# Side-chain replacements in a minibinder against S23 ribosomal protein

The target is S23 ribosomal protein, or possibly one domain of it. Its site is a mostly helical surface with adjoining loops, where leucine and isoleucine side chains lie among polar and charged ones.

Target sequence: MAEKVYHLTYQFPRQEIYGLSSQIQRAAVSVPSNIAEGHTRDSTKEYLQFLSIALGSLAELETQLILAARLSYLSTQDLQITLSKTDEISRMIRGLQKPLKAKF

Starting binder, 93 residues: MSPRERMIAFARKAVRELAEMGEEFEEFRRIAQSILDTLKDESLSAQERLNEVLPDLSRAIYVSRNAPESAKKRLEYYLSRLIDLAKDLIPSQ

Predicted structure:
């Protein structure tokens, strides 16, 4: 997902390179980074924190992609495909959280 | 009027109108104020203004999507107009 999102930003106008494209790229990397960081922790509480951060980054990524589509940098089709994948990841993260939250 | 001046005029109108609509509109009003301040900042280049306005528009999308249902239609009106005006700030090419 992160690599695909990263490559979508290459379509954006060059004058935009330091604005929306960089924010999308940072958010796309942040999601898997926080999941991986949480997974290495022995503390359930810390793992839940990193998963929550990953969900926040995912929400940021979604709004930035929607803005890109509204600016016509991204096709409606590419938006829908990408949002379908971010939705799948969101459900996966929440599925990981659910059994861990039951311990509190 | 220039695209920048048109967006300033609308952002000013939005800030004024949203201030009278209640607390559920206040977060969006603050974003509109930030956009207005950025557009009025004579020390910034056109590209620097865009680099600050576009993240604000992303936040505005988030706020609108998570707003109470009673506020969403009104917020979408301002959001759509701000995005359309921002398009006119972006150089062709």
């Amino acid at each position: 997902m992160a690599e695909k999102v990263y490559h979508l930003t290459y379509q954006f106008p060059r004058q935009e390179i330091y604005g929306l494209s960089s924010q999308i790229q940072r958010a796309a990397v942040s999601v898997p980074s926080n999941i991986a960081e949480g997974h290495t922790r022995d503390s359930t509480k810390e793992y839940l924190q990193f998963l929550s951060i990953a969900l926040g980054s995912l929400a940021e990524l979604e709004t930035q992609l929607i803005l890109a589509a509204r600016l016509s940098y991204l096709s409606t089709q590419d938006l829908q495909i990408t949002l379908s994948k971010t939705d799948e990841i969101s459900r996966m993260i929440r599925g990981l959280q659910k059994p861990l939250k039951a311990k509190f | 009027m220039s695209p920048r001046e048109r967006m300033i005029a609308f952002a000013r109108k939005a800030v004024r109108e949203l201030a009278e609509m209640g607390e559920e509109f206040e977060e969006f009003r603050r974003i509109a104020q930030s956009i207005l301040d950025t557009l009025k900042d004579e020390s910034l280049s056109a590209q620097e203004r865009l680099n600050e306005v576009l993240p604000d528009l992303s936040r505005a999308i988030y706020v609108s999507r998570n707003a109470p249902e009673s506020a969403k239609k009104r917020l979408e009106y301002y959001l759509s107009r701000l995005i359309d005006l921002a398009k006119d700030l972006i150089p062709s090419q």

Every structure and every change in binding described here is computed, and none is measured.

The starting binder meets the target through helices 3 and 4. It serves as the first working design, and each trial is made from, and compared with, the working design of the moment.

## Trial 1: E76→L and L79→Y

On binder helix 4, E76 forms a salt bridge with target R70, which L79 only grazes. Does predicted binding survive E76→L and L79→Y intact?

Result: No, it weakens sharply, and the binder cannot be placed reliably. Leucine cannot keep the salt bridge, a likely cost, though the bulky tyrosine may contribute.

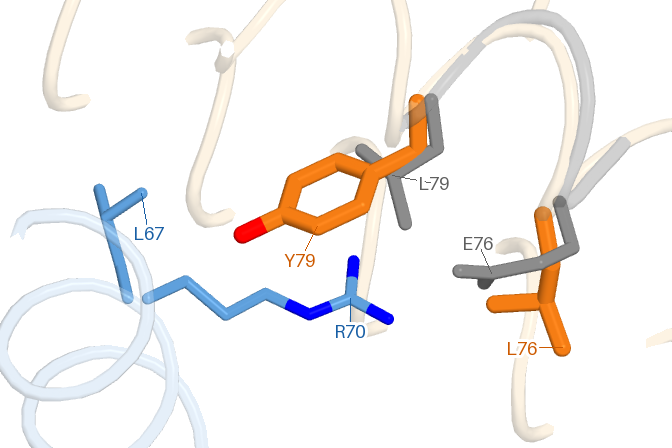
E76→L and L79→Y laid onto the earlier pose near target L67 and R70, with old side chains gray, new ones orange and target residues blue. Only one of the repeated predictions is pictured each time, with dashes for its possible hydrogen bonds; the text follows the consensus of the predictions, so the two can differ.

## Trial 2: S58→N and L79→I

S58 on binder helix 3 hydrogen-bonds to target T63, while L79 brushes target R70. Is predicted binding worse or better with S58→N and L79→I?

Result: Worse, and the pose becomes uncertain. Asparagine may not reproduce serine's hydrogen bond, but the two effects cannot be separated.

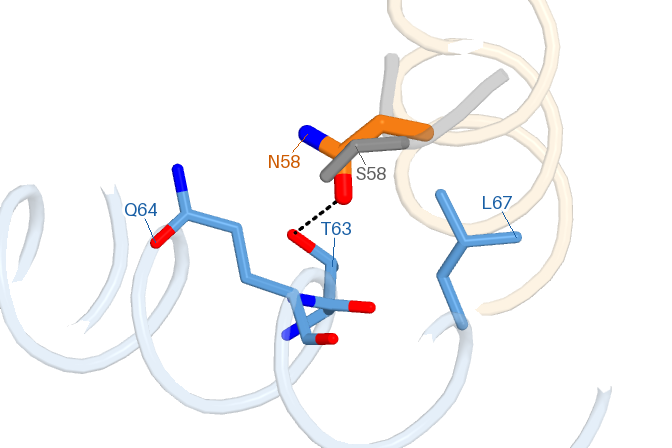
S58→N beside target T63, Q64 and L67.

## Trial 3: P55→R

P55 on binder helix 3 makes only faint contact with target Q23. Does P55→R strengthen predicted binding?

Result: Yes, it strengthens, and R55 enters the working design. The arginine rests against target Q23, despite the nearby positive charge of target R26. Binder L54 now packs against target L67, and binder S80 hydrogen-bonds to target R70. Removing a proline may regularize the helix, while the longer side chain reaches farther.

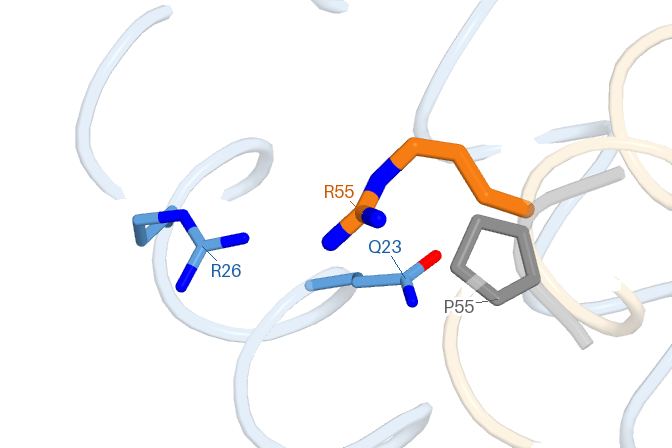
P55→R with target Q23 and R26.

## Trial 4: S58→Y and R65→L

On binder helix 3, S58 now lightly touches target L20, T63, Q64 and L67, and R65 lies against target I66. Could S58→Y and R65→L cost the binder some of its predicted grip?

Result: Yes, the grip loosens greatly, leaving no dependable pose. Tyrosine may be too large for the space around position 58, although the lost arginine could also matter.

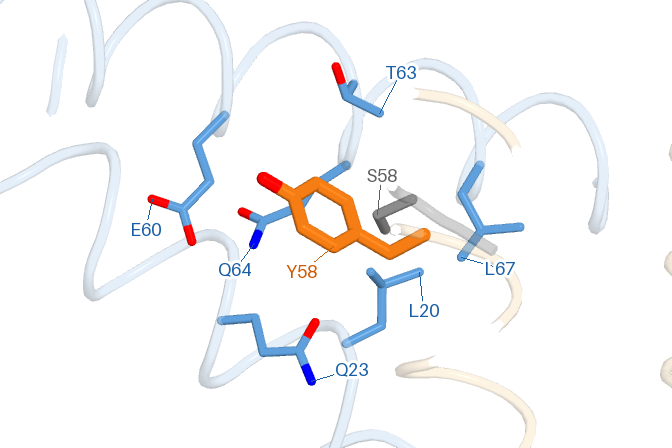
S58→Y among target L20, Q23, E60, T63, Q64 and L67.

## Trial 5: R65→Y and S80→Y

Binder R65 contacts target I66, and S80 on helix 4 hydrogen-bonds to target R70. Does modelled binding survive R65→Y and S80→Y intact?

Result: No, it weakens severely, and the binder's placement is unclear. A large ring in place of serine could crowd target R70, but neither replacement is tested alone.

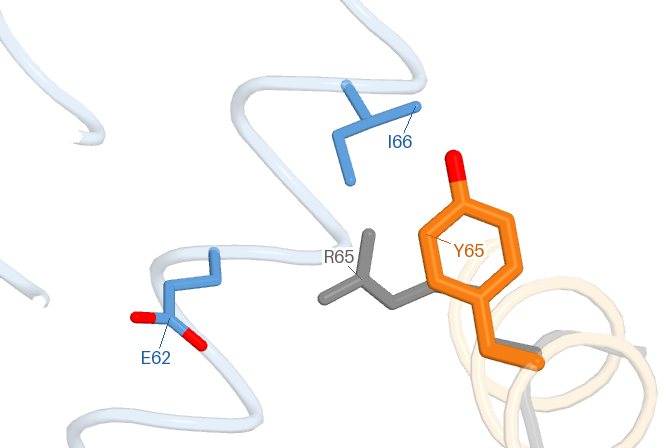
R65→Y near target E62 and I66.

## Trial 6: L54→Y and S58→T

On binder helix 3, L54 packs against target L67, while S58 skims target L20, T63, Q64 and L67. Is predicted binding worse or better with L54→Y and S58→T?

Result: Much better, and both are carried forward. Y54 hydrogen-bonds to target E16 and packs against E16, L20 and L67, while T58 fits against target T63 and Q64. Binder N51 gains a hydrogen bond to the backbone of target Y18, and binder I90 meets target Q15, though binder Y62 eases off target T63.

Tyrosine seems suited to this mixed patch, offering a ring to the leucines and a hydroxyl to the glutamate. Threonine's extra methyl group may fill a small gap.

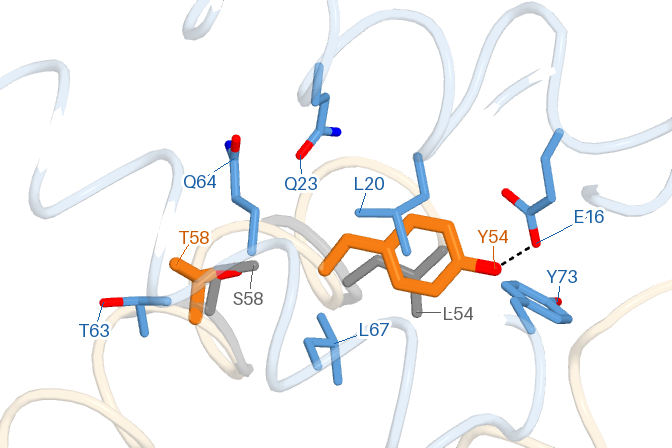
L54→Y and S58→T with target E16, L20, T63, Q64 and L67.

## Trial 7: Y54→K and T58→I

Binder Y54 spans target E16, L20 and L67, and binder T58 sits against target T63 and Q64. Do Y54→K and T58→I strengthen computed binding?

Result: No, it gets far weaker. K54 forms a salt bridge with target E16 but leaves the leucines, and I58 contacts target Q64 and L67. Binder N51 loses its hydrogen bonds to target Y18 and Q23. New contacts, including a salt bridge from binder R65 to target E62, apparently cannot make up for the losses.

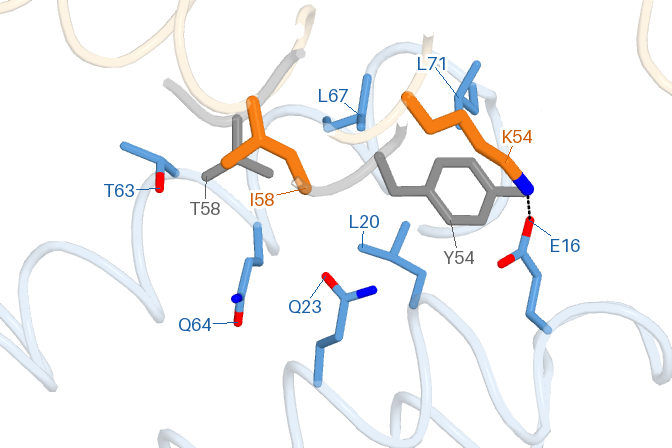
Y54→K and T58→I with target E16, L20, T63, Q64 and L67.

## Trial 8: I61→L and E76→K

I61 on binder helix 3 nestles among target T63, I66 and L67, and binder E76 pairs with target R70. Could I61→L and E76→K cost some predicted grip?

Result: Yes, a great deal. L61 keeps the same partners, but K76 has no lasting contact. Binder Y54 loses its packing with target L67, as does binder L79 with target R70. Placing a positive charge near that arginine is the likelier cause, though it is not isolated.

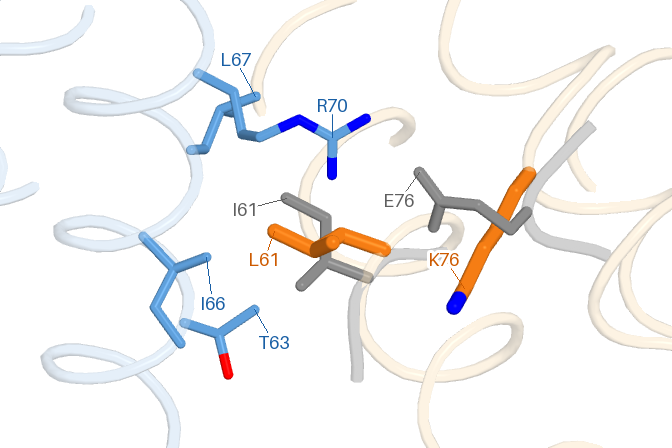
I61→L and E76→K with target T63, I66, L67 and R70.

## Trial 9: R65→K and I83→V

Binder R65 leans on target I66, and I83 on helix 4 lies against target L67 and R70. Does predicted binding survive R65→K and I83→V intact?

Result: No, it weakens greatly, with no trustworthy pose. Both replacements keep the chemical class but shrink the side chain, suggesting that reach matters at one or both positions.

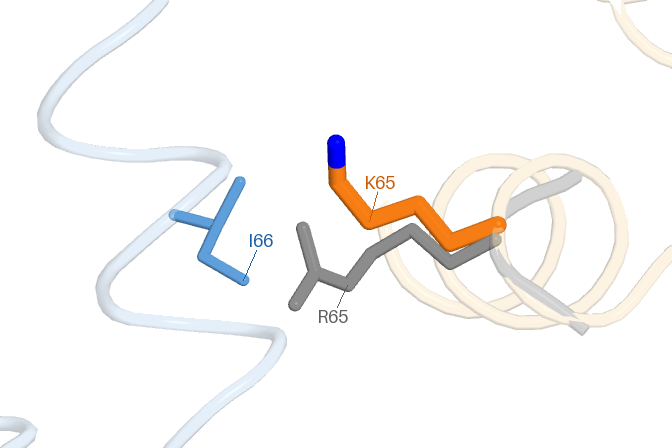
R65→K laid onto the earlier pose beside target I66.

## Trial 10: L57→I and Y62→E

On binder helix 3, L57 packs against target L67, while Y62 grazes target A59 and T63. Is modelled binding worse or better with L57→I and Y62→E?

Result: Far worse, and the pose is too uncertain to show why. Isoleucine's branching might spoil the fit, or glutamate might be repelled by acidic target residues nearby.

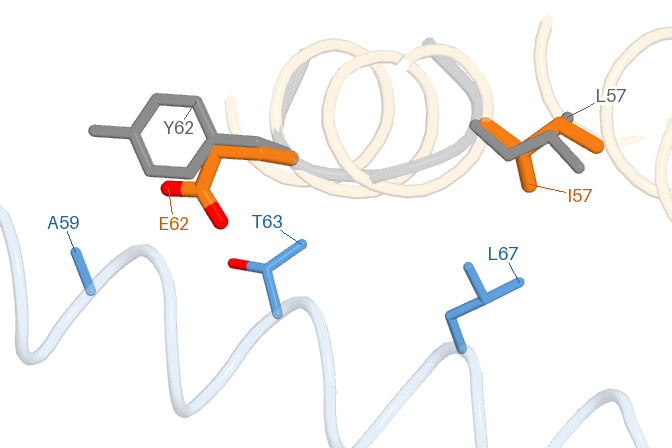
L57→I and Y62→E laid onto the earlier pose near target A59, T63 and L67.

## Trial 11: Y54→A

Binder Y54 hydrogen-bonds to target E16 and covers target L20 and L67. Does Y54→A strengthen predicted binding?

Result: No, it gets much weaker, and no reliable arrangement emerges. This lone replacement points to the tyrosine as an anchor, since alanine offers neither its ring nor its hydroxyl.

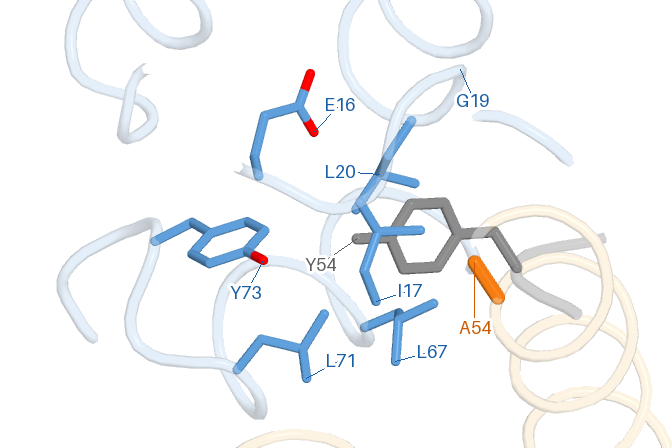
Y54→A with target E16, G19, L20 and L67.

## Trial 12: E76→D and Q93→G

Binder E76 forms a salt bridge with target R70, and Q93, in the binder's terminal loop, brushes target Q15. Could E76→D and Q93→G cost some computed grip?

Result: Yes, the grip loosens. D76 keeps the salt bridge, but binder L79 stops packing against target R70, and G93 makes no stable contact. The shorter acid may hold the arginine differently, or glycine may loosen the binder's end.

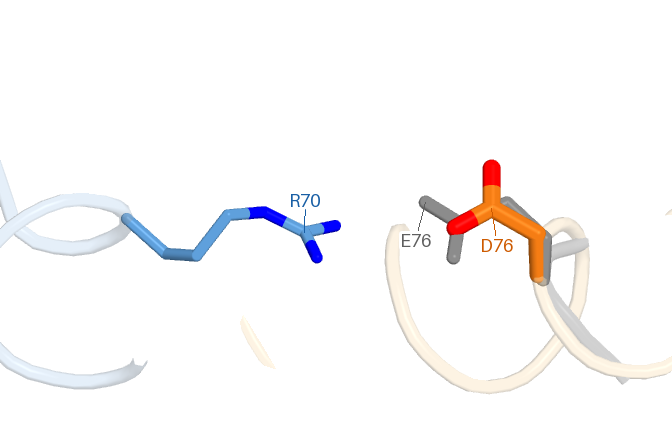
E76→D beside target R70.

## Trial 13: A86→L and P91→K

On binder helix 4, A86 has no regular target partner, while P91 touches target Q15 and hydrogen-bonds to it through the backbone. Does predicted binding survive A86→L and P91→K intact?

Result: Yes, and it improves, so both join the working design. L86 reaches target L71, while K91 holds no steady contact. Binder I90 moves from target Q15 to L71, and binder Y54 adds target G19. Better hydrophobic cover of L71 is a plausible reason, though removing the proline may also help.

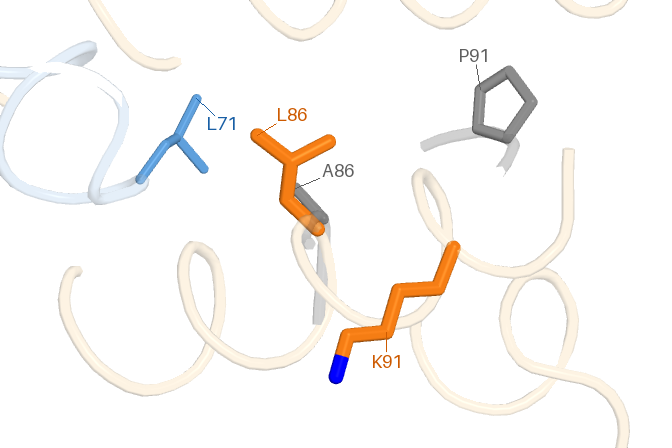
A86→L and P91→K with target L71, the old binder laid onto the new pose.

## Trial 14: L86→Y

Binder L86 rests on target L71. Is predicted binding worse or better with L86→Y?

Result: Much worse. Y86 still meets target L71, but the pose shifts. Binder Y54 loses its hydrogen bond and packing with target E16, and binder N51 its backbone hydrogen bond to target Q23. Making room for the ring seems to pull helix 3 from its partners.

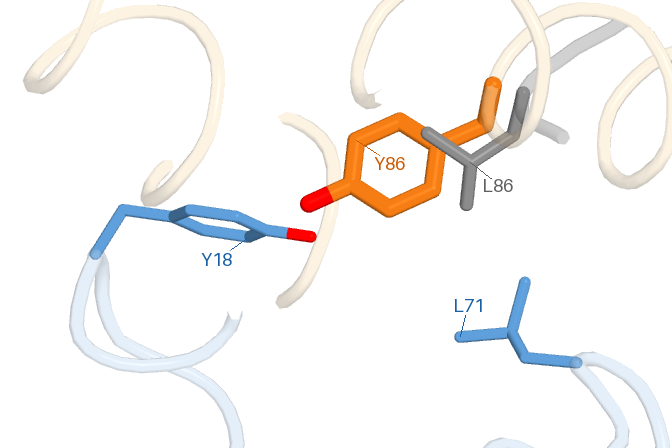
L86→Y with target Y18 and L71.

## Trial 15: Q47→R

Q47 on binder helix 3 only skims target Q15, Y18 and G19. Does Q47→R strengthen modelled binding?

Result: No, it stays about the same, and the working design keeps Q47. Arginine merely brushes target Q15 and Y18, so the position probably contributes little.

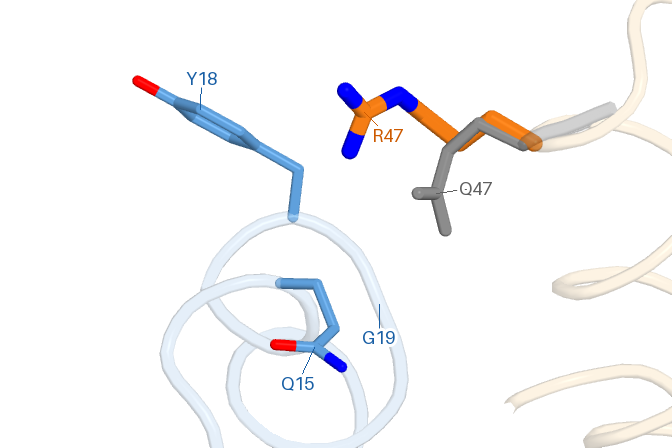
Q47→R near target Q15, Y18 and G19.

## Trial 16: Y54→L

Binder Y54 lies across target E16, G19, L20 and L67, hydrogen-bonding to E16. Could Y54→L cost the binder some predicted grip?

Result: Yes, the grip loosens sharply. Leucine makes only glancing contacts, binder N51 loses its bond to target Q23, and binder I90 leaves target L71. Because T58 remains, the tyrosine itself appears important, and hydrophobicity alone seems insufficient here.

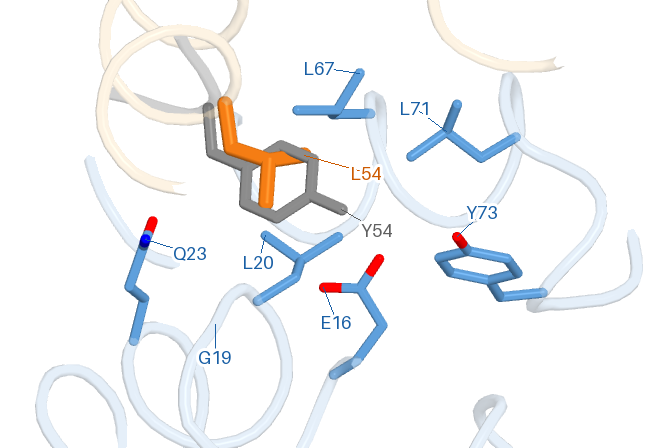
Y54→L among target E16, G19, L20, Q23, L67 and L71.

## Trial 17: R65→Y and I83→E

Binder R65 contacts target I66, and binder I83 contacts target L67 and R70. Does computed binding survive R65→Y and I83→E intact?

Result: No, it weakens. Y65 stays against target I66. E83 forms a salt bridge with target R70, which binder I61 now also touches, but gives up target L67. Binder S80 loses its bond to target R70, and binder I90 slips off target L71. The new charge pair may not repay the lost hydrophobic packing.

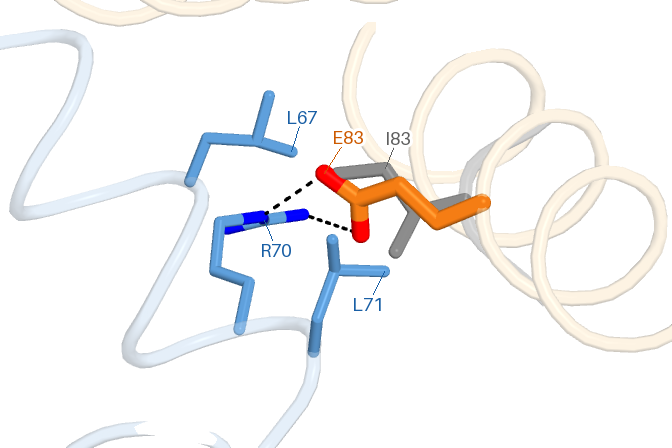
I83→E with target L67, R70 and L71.

## Trial 18: L79→H

Binder L79 is in only light contact with target R70. Is predicted binding worse or better with L79→H?

Result: Far worse. Histidine packs against target R70 and hydrogen-bonds to it, but binder S80 loses its own bond there. Binder I83 and I90 come away from target L67 and L71, respectively. The new interaction seems to disturb the seating of helix 4.

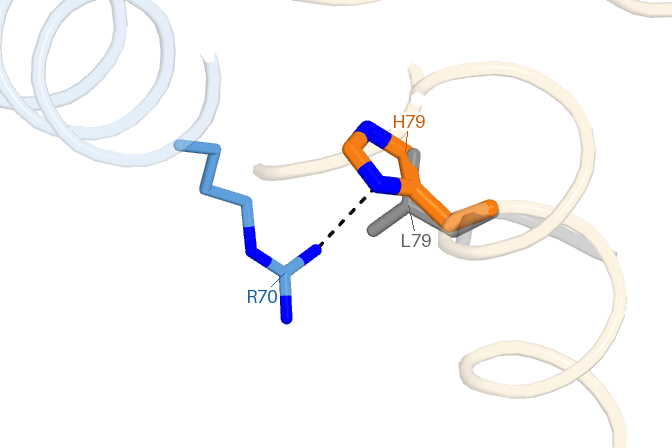
L79→H beside target R70.

## Trial 19: Y54→L and I90→K

Binder Y54 engages target E16, G19, L20 and L67, and binder I90 covers target L71. Do Y54→L and I90→K strengthen predicted binding?

Result: No, it gets much weaker. L54 packs against target G19 and L20. K90 forms a salt bridge with target E16 and meets target Q15 through packing and a backbone hydrogen bond. However, binder L86 leaves target L71, and binder K87 loses its bond to the backbone of target R70. Reaching E16 from elsewhere apparently does not make up for the tyrosine.

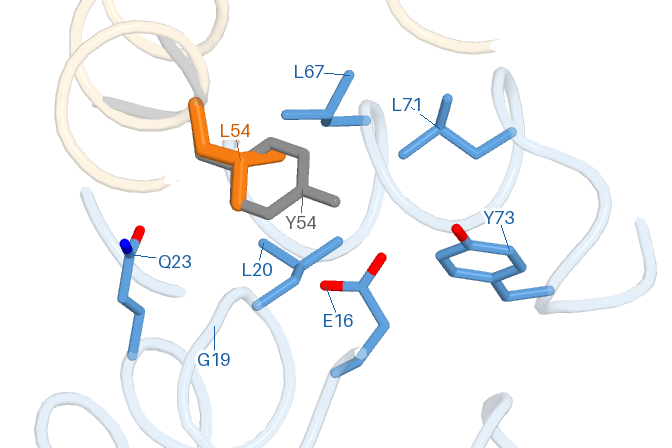
Y54→L with target E16, G19, L20, L67 and L71.

## The final design

The best design is that of trial 13, predicted to bind far better than the start. It carries L54→Y, P55→R, S58→T, A86→L and P91→K.

Final sequence: MSPRERMIAFARKAVRELAEMGEEFEEFRRIAQSILDTLKDESLSAQERLNEVYRDLTRAIYVSRNAPESAKKRLEYYLSRLIDLLKDLIKSQ

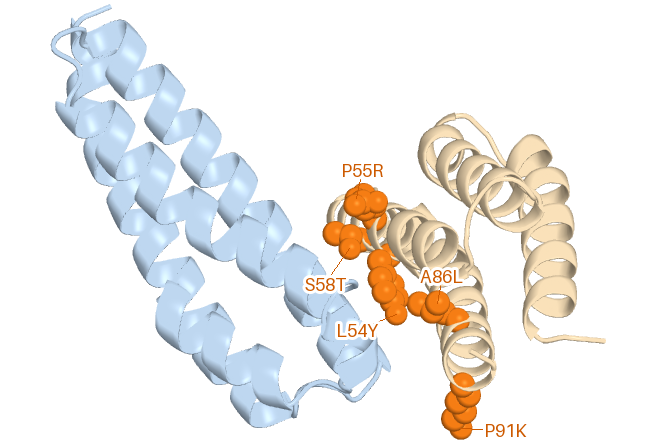
The final complex, with the target pale blue, the binder pale orange and side chains that differ from the start as orange spheres.

## What does this target want from a binder?

The predictions favor aliphatic cover of target I66, L67 and L71, supplied by binder L57, I61, I83, L86 and I90 and flanked by the long side chains of R65 and K87. The clearest single preference is tyrosine at binder position 54, which combines leucine packing with a hydrogen bond to target E16. Arginine is favored over proline at 55. A small threonine fits at 58, though its own contribution is not isolated.

Polar contacts border this patch. Binder E76, S80 and K87 engage target R70, while binder N51 hydrogen-bonds to target Y18 and Q23.

The predictions disfavor alanine or leucine at binder position 54, histidine at 79 and tyrosine at 86. Paired replacements also caution, less directly, against lysine at 54 or 76, large rings at 58 or 80, and a smaller or charged residue at 83. Overall, they favor preserving the packing of both helices over adding a salt bridge or hydrogen bond at its expense.